# An antibody Fv against the iron-sulfur cluster assembly protein CyaY

The target is CyaY, a frataxin-family protein, from a Betaproteobacteria bacterium. The site spans its first helix, a glycine-proline loop, the face of its β-sheet and a short helical turn beside it. Every structure and binding outcome here is a computational prediction; none comes from an assay.

Target sequence: MTETEFLDRAATVWDAIERKVDAWSRNDDTEVESGRHGPVLELEFPSGRKLVLNLQTPMQQIWLASPRGAFHFGWREGAWIDTRSGLDFWKVFLEQASLEAGQRLADTD

Starting design: VH: EVQLVESGGDLVKPGGSLKLSCAASGFTFSDYHMSWVRQTPDKRLEWVATIFDEEGYIYYPDTVKGRFTISRDNAKNTLYLQMSSLKSEDTAMYYCTRDHWGSPDRLNMMSYWGQGTSVTVSS VL: NIMMTQSPSSLAVSAGEKVTMNCKSSQSLLYGYFGGNFLAWYQQKPGQSPKLLIYWVSRRASGVPDRFTGSGSGTDFTLTISSVQTEDLAVYYCHQYDNSGRWTFGGGTKLEIK

Backbone model:
């Protein structure tokens, strides 16, 4: 995968996250604040706890950090897959976000 | 607590070689990108080398490429800088650093610097 | 390569005064489709190692007093100290990371207290 392809795929992920955050505000009554800082996307939940996403462009990975740990996702067979657990990015992300929100968050755009 | 302790700085003649070490403690060393940054006598900071948590990803500026080699031993929690073909412009304080934005410490994004080790290249 | 230029190179002020120092990059630090900027400020007191002061342009690192404020976007960035204290005697460096593993520092601004 080229660096341009990596960045294009990662941009799709960032955009999808922001759409989900907006939907959570409308449909799940959960006010999550998002902010972009170069390669970093920070999500702050009402508790003040955070999820941090970080581009690791030289490794072509997306990193997710939560209060419980860190996950490293590479593009593999058409999906973002954690290099250690083999878990799908979206399943991990929604689980971690739901834990921070104290409720199950919908997988809607 | 995070600690980074550099050693191996010395007075060396031009064309000489020197190996610097950085002993790390207080964190899971293998999870972090590590860098060397030097401070020249005029107080300018210059990036020297970066090694990712996977040894295959190593980066240098052109000023040291081909002369310096960064490496790490994760079993010993130690970062190294092998310097060769030393020049007078390599005279500096050499700092070991942990990447402040790529940290699995997820919430703090903090940069850690050692105390430095002094290298002087002089006839 | 991105070059970082700091100004002034040095200044001296009395305790309690407001100080502003500038950092300019040779290229925009806006991060393409992702947006935002990745710029940091470091403080180095005499005889000490550099210490992270500000990251993500304006976010104070843990333990950094409110008198330190970072701002800017694109090519022009500013560090402001609203009321200088005697312990603020240091050299201040701006720093950017281009996400390809390259670090670039400004030449520093030396702050002296009269």
């Amino acid at each position: 995968m080229t660096e341009t392809e990596f960045l294009d795929r990662a941009a799709t992920v960032w955009d999808a996250i922001e759409r989900k955050v907006d939907a959570w505000s409308r449909n799940d009554d959960t006010e999550v604040e998002s902010g972009r800082h170069g390669p970093v996307l920070e999500l702050e939940f009402p508790s003040g706890r955070k999820l941090v996403l970080n581009l690791q462009t030289p490794m072509q990975q997306i990193w997710l950090a939560s209060p419980r740990g860190a996950f490293h996702f590479g593009w593999r067979e058409g999906a973002w897959i954690d290099t250690r657990s083999g878990l799908d990015f979206w399943k991990v992300f929604l689980e971690q976000a739901s834990l921070e929100a104290g409720q199950r968050l919908a997988d809607t755009d | 607590e995070v600690q980074l302790v550099e050693s191996g700085g010395d007075l060396v003649k031009p064309g000489g070689s020197l190996k610097l070490s950085c002993a790390a403690s207080g964190f899971t060393f293998s999870d972090y990108h590590m860098s060397w940054v030097r401070q020249t006598p005029d107080k300018r900071l210059e990036w020297v080398a970066t090694i990712f948590d996977e040894e295959g990803y190593i980066y240098y500026p052109d000023t040291v490429k081909g002369r310096f080699t960064i490496s790490r031993d994760n079993a010993k929690n130690t970062l190294y800088l092998q310097m060769s073909s030393l020049k007078s412009e390599d005279t500096a304080m050499y700092y070991c650093t942990r990447d402040h934005w790529g940290s699995p410490d997820r919430l703090n994004m903090m940069s850690y610097w050692g105390q430095g080790t002094s290298v002087t290249v002089s006839s | 390569n991105i070059m970082m230029t700091q100004s002034p190179s040095s200044l001296a002020v009395s305790a309690g005064e407001k100080v502003t120092m500038n950092c300019k990059s040779s290229q925009s630090l806006l991060y393409g489709y992702f947006g935002g900027n990745f710029l940091a400020w470091y403080q180095q007191k005499p005889g000490q190692s550099p210490k992270l002061l500000i990251y993500w342009v304006s976010r104070r690192a843990s333990g950094v007093p409110d008198r330190f404020t970072g701002s800017g976007s694109g090519t022009d960035f500013t560090l402001t100290i609203s009321s200088v204290q005697t312990e603020d005697l240091a050299v201040y460096y701006c720093h950017q990371y281009d996400n390809s593993g390259r670090w670039t520092f400004g030449g520093g601004t030396k702050l002296e207290i009269k």

Antibody residues are marked heavy or light and numbered sequentially along each chain, not by an antibody scheme. Unmarked residues belong to the target.

## The light chain around the target's Pro39

Step 1 changes light tyrosine 31 to valine, light asparagine 37 to tyrosine and light serine 100 to phenylalanine. The way I see it, this is a large predicted loss for binding. Light Tyr31 originally rests on Gly38 and Pro39, which a short valine may not reach; the other two positions only graze the target. The variant cannot be placed reliably, so the cause stays uncertain.

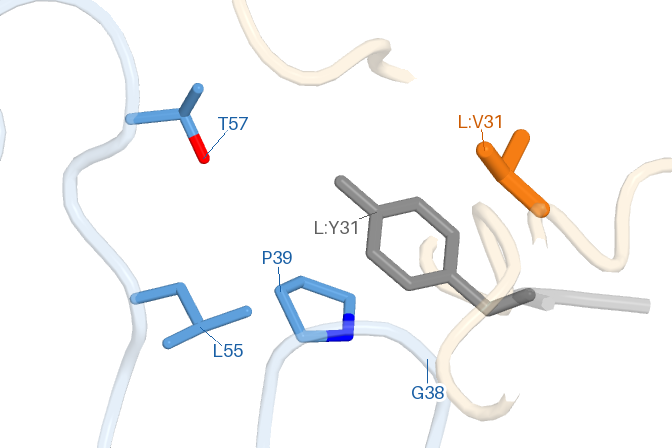
Light tyrosine 31 to valine, overlaid on the earlier pose near Gly38 and Pro39, with the old side chain gray, the new one orange and target residues blue. Dashes in these pictures mark polar contacts in a single prediction; the text goes by what most predictions agree on, which may be fewer bonds.

Step 2 tries light asparagine 37 to threonine and light asparagine 99 to arginine, and is predicted to underperform the starting design. Light Asn99 sits against Pro39 and hydrogen-bonds to Thr57. Arginine may be too long there, but again no dependable pose emerges.

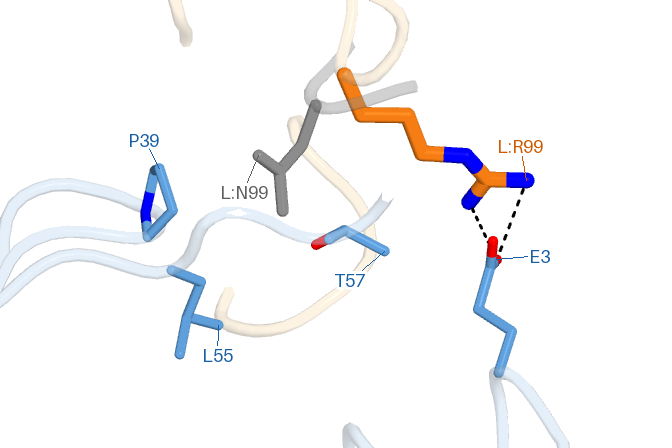
Light asparagine 99 to arginine, with Glu3, Pro39 and Thr57.

Step 3 takes heavy aspartate 53 to glycine, light glycine 35 to tyrosine and light arginine 59 to glycine. As far as binding the target goes, these replacements are predicted to be detrimental. All three positions disengage, giving up, respectively, packing on Trp63, a backbone hydrogen bond with Gly38 and a salt bridge with Glu42.

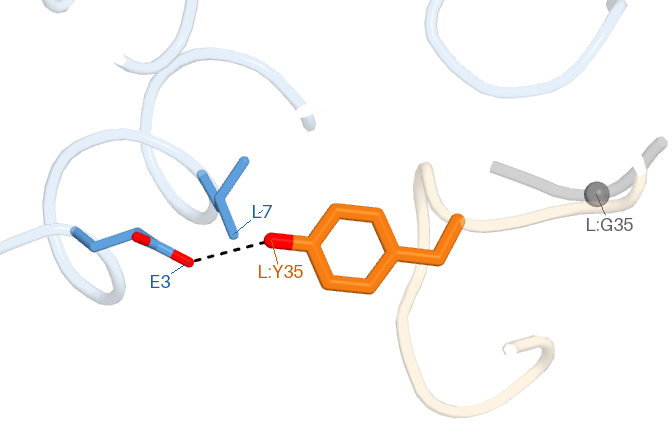
Light glycine 35 to tyrosine near Glu3 and Leu7, with the old binder overlaid on the new pose.

## The helical turn at the target's Pro58

What is modeled in step 4 is heavy phenylalanine 52 to tyrosine, heavy tyrosine 57 to valine and light glycine 35 to serine, and binding appears about unchanged. Heavy Tyr52 still covers Pro58 and Met59, while the smaller heavy Val57 reaches only Pro58. Light Ser35 drops the Gly38 hydrogen bond, which suggests that bond is dispensable. The starting design remains the best so far.

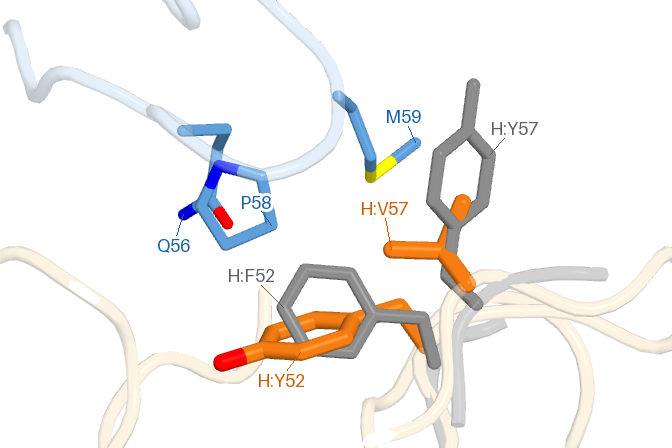
Heavy phenylalanine 52 to tyrosine and heavy tyrosine 57 to valine, beside Pro58 and Met59.

Step 5 changes heavy aspartate 53 to isoleucine and light serine 100 to tyrosine. I read this as a predicted gain for binding, and both replacements carry forward. Heavy Ile53 keeps the Trp63 contact with a nonpolar side chain, plausibly a better partner for an indole than a carboxylate is. Where serine only brushes Pro58, light Tyr100 packs against it and hydrogen-bonds to Glu3. Either replacement could be responsible.

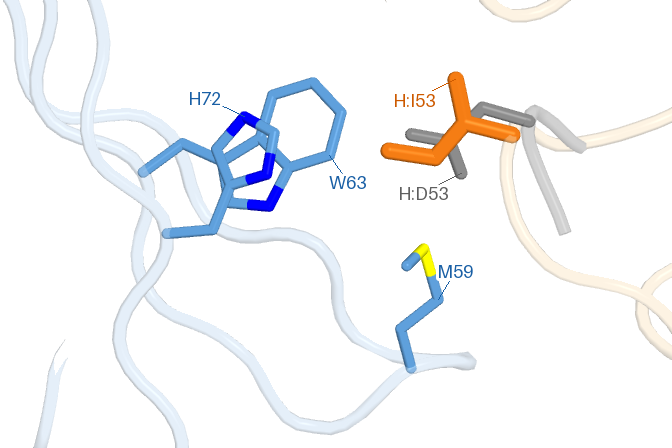
Heavy aspartate 53 to isoleucine, with Met59, Trp63 and His72.

Step 6 combines heavy histidine 100 to proline, light glycine 36 to serine and light asparagine 99 to aspartate. It is predicted to outperform the best design so far, and all three are kept. Light Asp99 restores a Thr57 hydrogen bond lost in step 5, and a carboxylate is a good acceptor for that hydroxyl. The other two positions have little or no contact and may act through loop shape. Nearby, light Tyr33 gains hydrogen bonds to Arg36 and the Ala11 backbone.

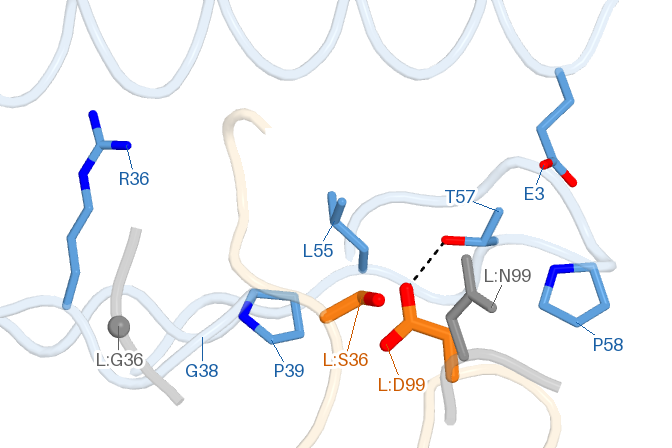
Light asparagine 99 to aspartate and light glycine 36 to serine, with Gly38, Pro39 and Thr57.

## The target's first helix and its neighbors

Step 7 takes heavy serine 103 to glycine, light phenylalanine 34 to alanine and light aspartate 99 to tyrosine. For binding, the set is computed to be detrimental. Light Phe34 fills a hydrophobic patch formed by Leu7, Ala10, Ala11, Trp14, Pro39 and Leu55, whereas alanine merely grazes Leu7. That looks like the main cost, although light Tyr99 also forfeits the Thr57 hydrogen bond. Heavy position 103 only skims Trp63 either way.

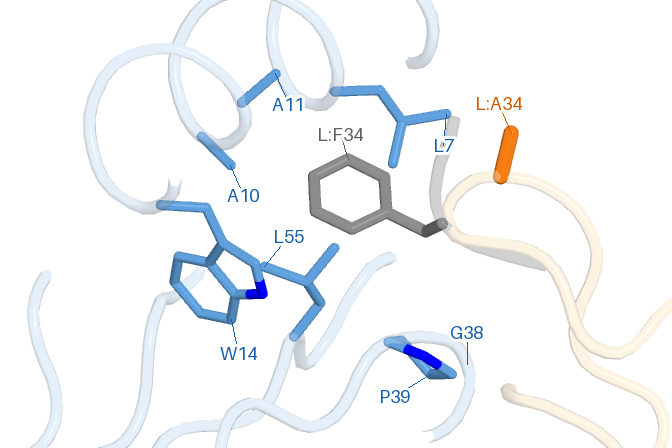
Light phenylalanine 34 to alanine, among Leu7, Ala10, Ala11 and Trp14.

Step 8 models heavy proline 104 to glutamate, light aspartate 99 to asparagine and light tyrosine 100 to asparagine, which together appear to impair binding. Heavy Glu104 gains a salt bridge with Arg84, and light Asn99 still bonds to Thr57. Light Asn100, however, loses the Glu3 bond and most of the Pro58 contact, which the new ion pair apparently cannot offset.

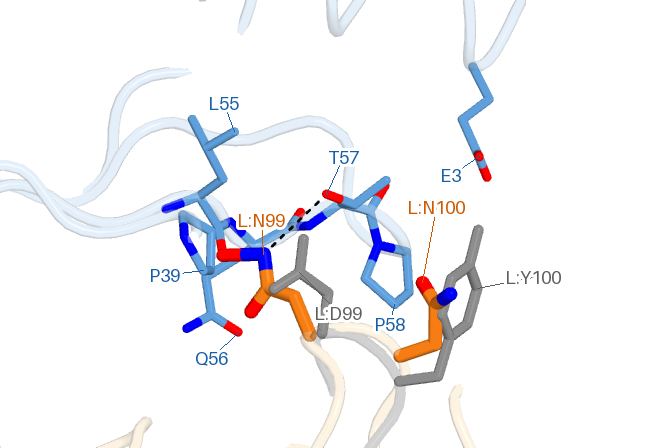
Light aspartate 99 to asparagine and light tyrosine 100 to asparagine, with Glu3, Thr57 and Pro58.

Step 9 changes heavy tyrosine 59 to asparagine, light glycine 35 to phenylalanine and light serine 36 to lysine. To my eye, this is a large predicted loss. Light Lys36 pairs with Glu3, but heavy Asn59 gives up the ring's packing on Pro58, and light Phe35 adds bulk while hardly meeting the target. Exposed salt bridges often contribute little, which may apply here.

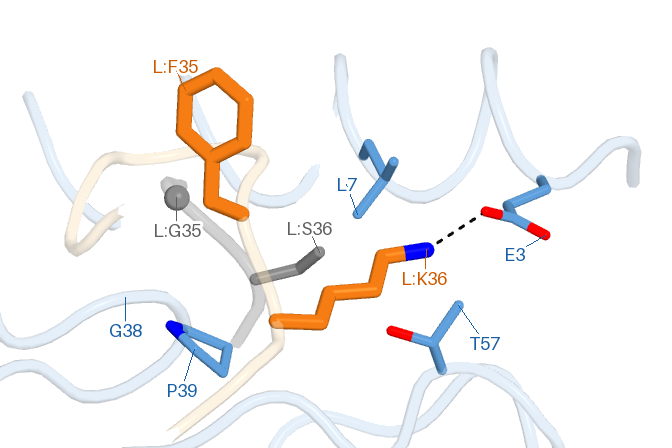
Light serine 36 to lysine and light glycine 35 to phenylalanine, with Glu3, Gly38 and Pro39.

## The target's sheet and its margins

Step 10 pairs heavy glutamate 54 to methionine with heavy tyrosine 57 to phenylalanine, and is predicted to fall far below the best design so far. Heavy Glu54 lies against Met59 and hydrogen-bonds to Gln61, a bond methionine is poorly suited to make. Heavy Phe57 retains the ring that covers Pro58 and Met59. Without a trustworthy pose, the size of the drop is unexplained.

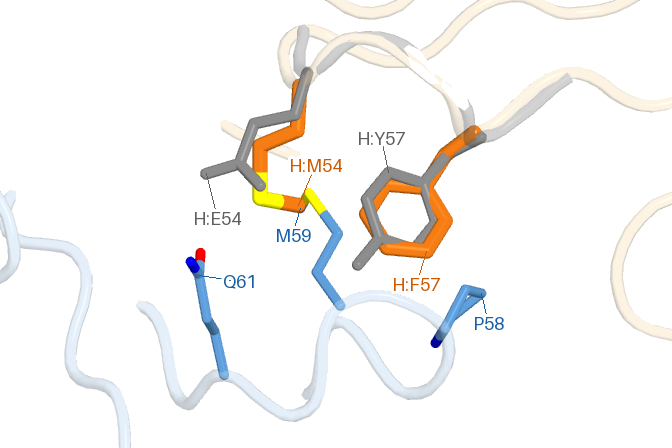
Heavy glutamate 54 to methionine and heavy tyrosine 57 to phenylalanine, overlaid on the earlier pose near Pro58, Met59 and Gln61.

Step 11 takes heavy leucine 107 to arginine and light aspartate 99 to threonine. Where binding is concerned, the pair is predicted to be detrimental. Heavy Leu107 nestles against Lys50, Val52, Ala65, Ser66 and Pro67. Arginine makes no lasting contact, perhaps because this largely nonpolar patch is bordered by a positive charge. Light Thr99 trades the Thr57 bond for packing on Pro39.

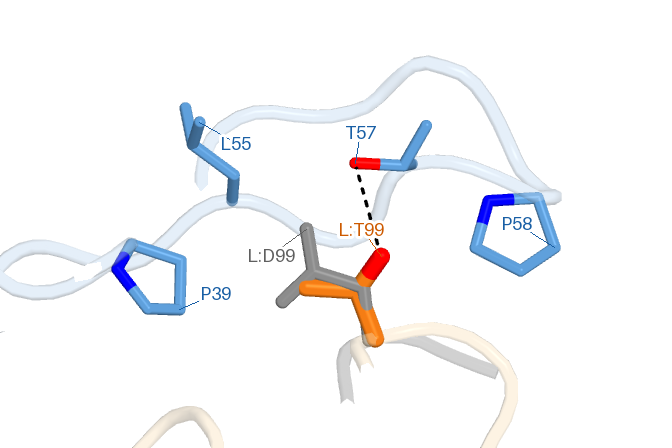
Light aspartate 99 to threonine, with Pro39 and Thr57.

Modeled in step 12 are heavy isoleucine 53 to proline, heavy glutamate 54 to glutamine and light phenylalanine 38 to serine, which appear to impair binding severely. Heavy Pro53 leaves Met59 and scarcely reaches Trp63, heavy Gln54 loses the Gln61 bond, and light Ser38 abandons Pro39 and Val40. Uncovering two nonpolar patches at once probably matters most.

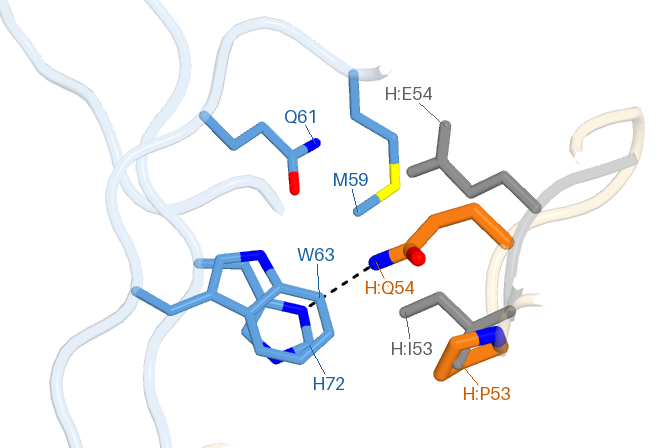
Heavy glutamate 54 to glutamine and heavy isoleucine 53 to proline, with Met59, Gln61 and Trp63.

Step 13 changes heavy tryptophan 101 to asparagine, heavy arginine 106 to leucine and light leucine 30 to serine. As I see it, this is a predicted gain, and all three carry forward. Heavy Trp101 by now holds on only through a backbone bond to Gln56; heavy Asn101 keeps that and adds one to Asn54. Heavy Leu106 extends arginine's packing on Asn54 to Val52, a natural partner for leucine. Light position 30 stays off the target, and the credit cannot be divided.

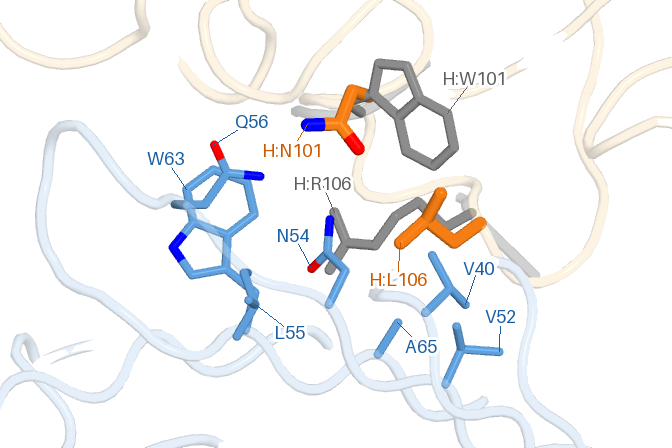
Heavy arginine 106 to leucine and heavy tryptophan 101 to asparagine, with Val52, Asn54 and Gln56.

Step 14 combines heavy glycine 102 to isoleucine, light tyrosine 33 to arginine and light tyrosine 100 to glutamine, and is predicted to underperform the best design so far by a wide margin. Light Arg33 forms a salt bridge with Asp15 but loses the ring's packing on Trp14, Asp15 and Arg36. Light Gln100 keeps the Glu3 bond without covering Thr57 and Pro58, and heavy Ile102 loses a faint contact with Gln56 and Trp63. The polar links seem insufficient without the rings.

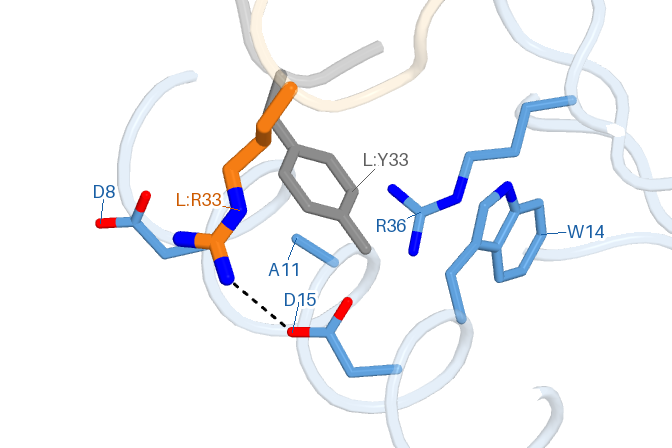
Light tyrosine 33 to arginine, with Ala11, Trp14, Asp15 and Arg36.

## The whole interface

The best design overall comes from step 13 and combines the replacements of steps 5, 6 and 13. It has a confidently modeled interface and is predicted to bind far better than the start.

Final design: VH: EVQLVESGGDLVKPGGSLKLSCAASGFTFSDYHMSWVRQTPDKRLEWVATIFIEEGYIYYPDTVKGRFTISRDNAKNTLYLQMSSLKSEDTAMYYCTRDPNGSPDLLNMMSYWGQGTSVTVSS VL: NIMMTQSPSSLAVSAGEKVTMNCKSSQSLSYGYFGSNFLAWYQQKPGQSPKLLIYWVSRRASGVPDRFTGSGSGTDFTLTISSVQTEDLAVYYCHQYDDYGRWTFGGGTKLEIK

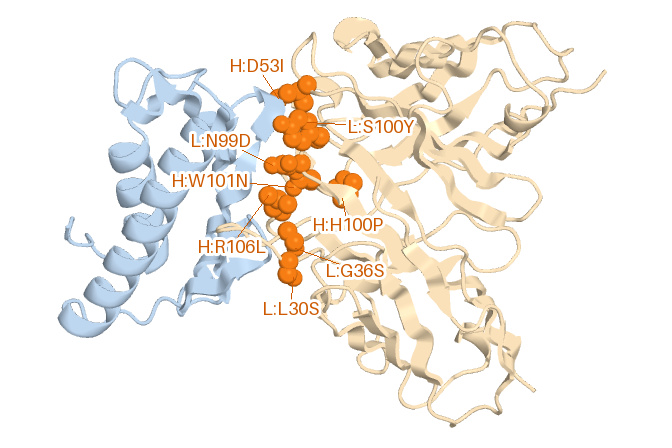
The final complex, with the target pale blue, the binder pale orange and side chains that differ from the start as orange spheres.

Since replacements always come in groups, each position's role is an inference. The predictions favor aromatic rings at light 33 and 34 on the first helix, at light 38 over Pro39 and Val40, and at heavy 52, heavy 59 and light 100 around Pro58. On the sheet they favor aliphatic side chains: isoleucine at heavy 53 against Trp63, and leucines at heavy 106 and 107 over Val52. Polar support comes from light Asp99 with Thr57, the heavy Asn101 backbone with Asn54 and Gln56, light Arg59 with Glu42, and heavy Asp31 with Arg84. They disfavor shrinking the aromatic anchors, adding bulk at light 35, putting positive charge at heavy 107, and giving up packing in exchange for a new salt bridge.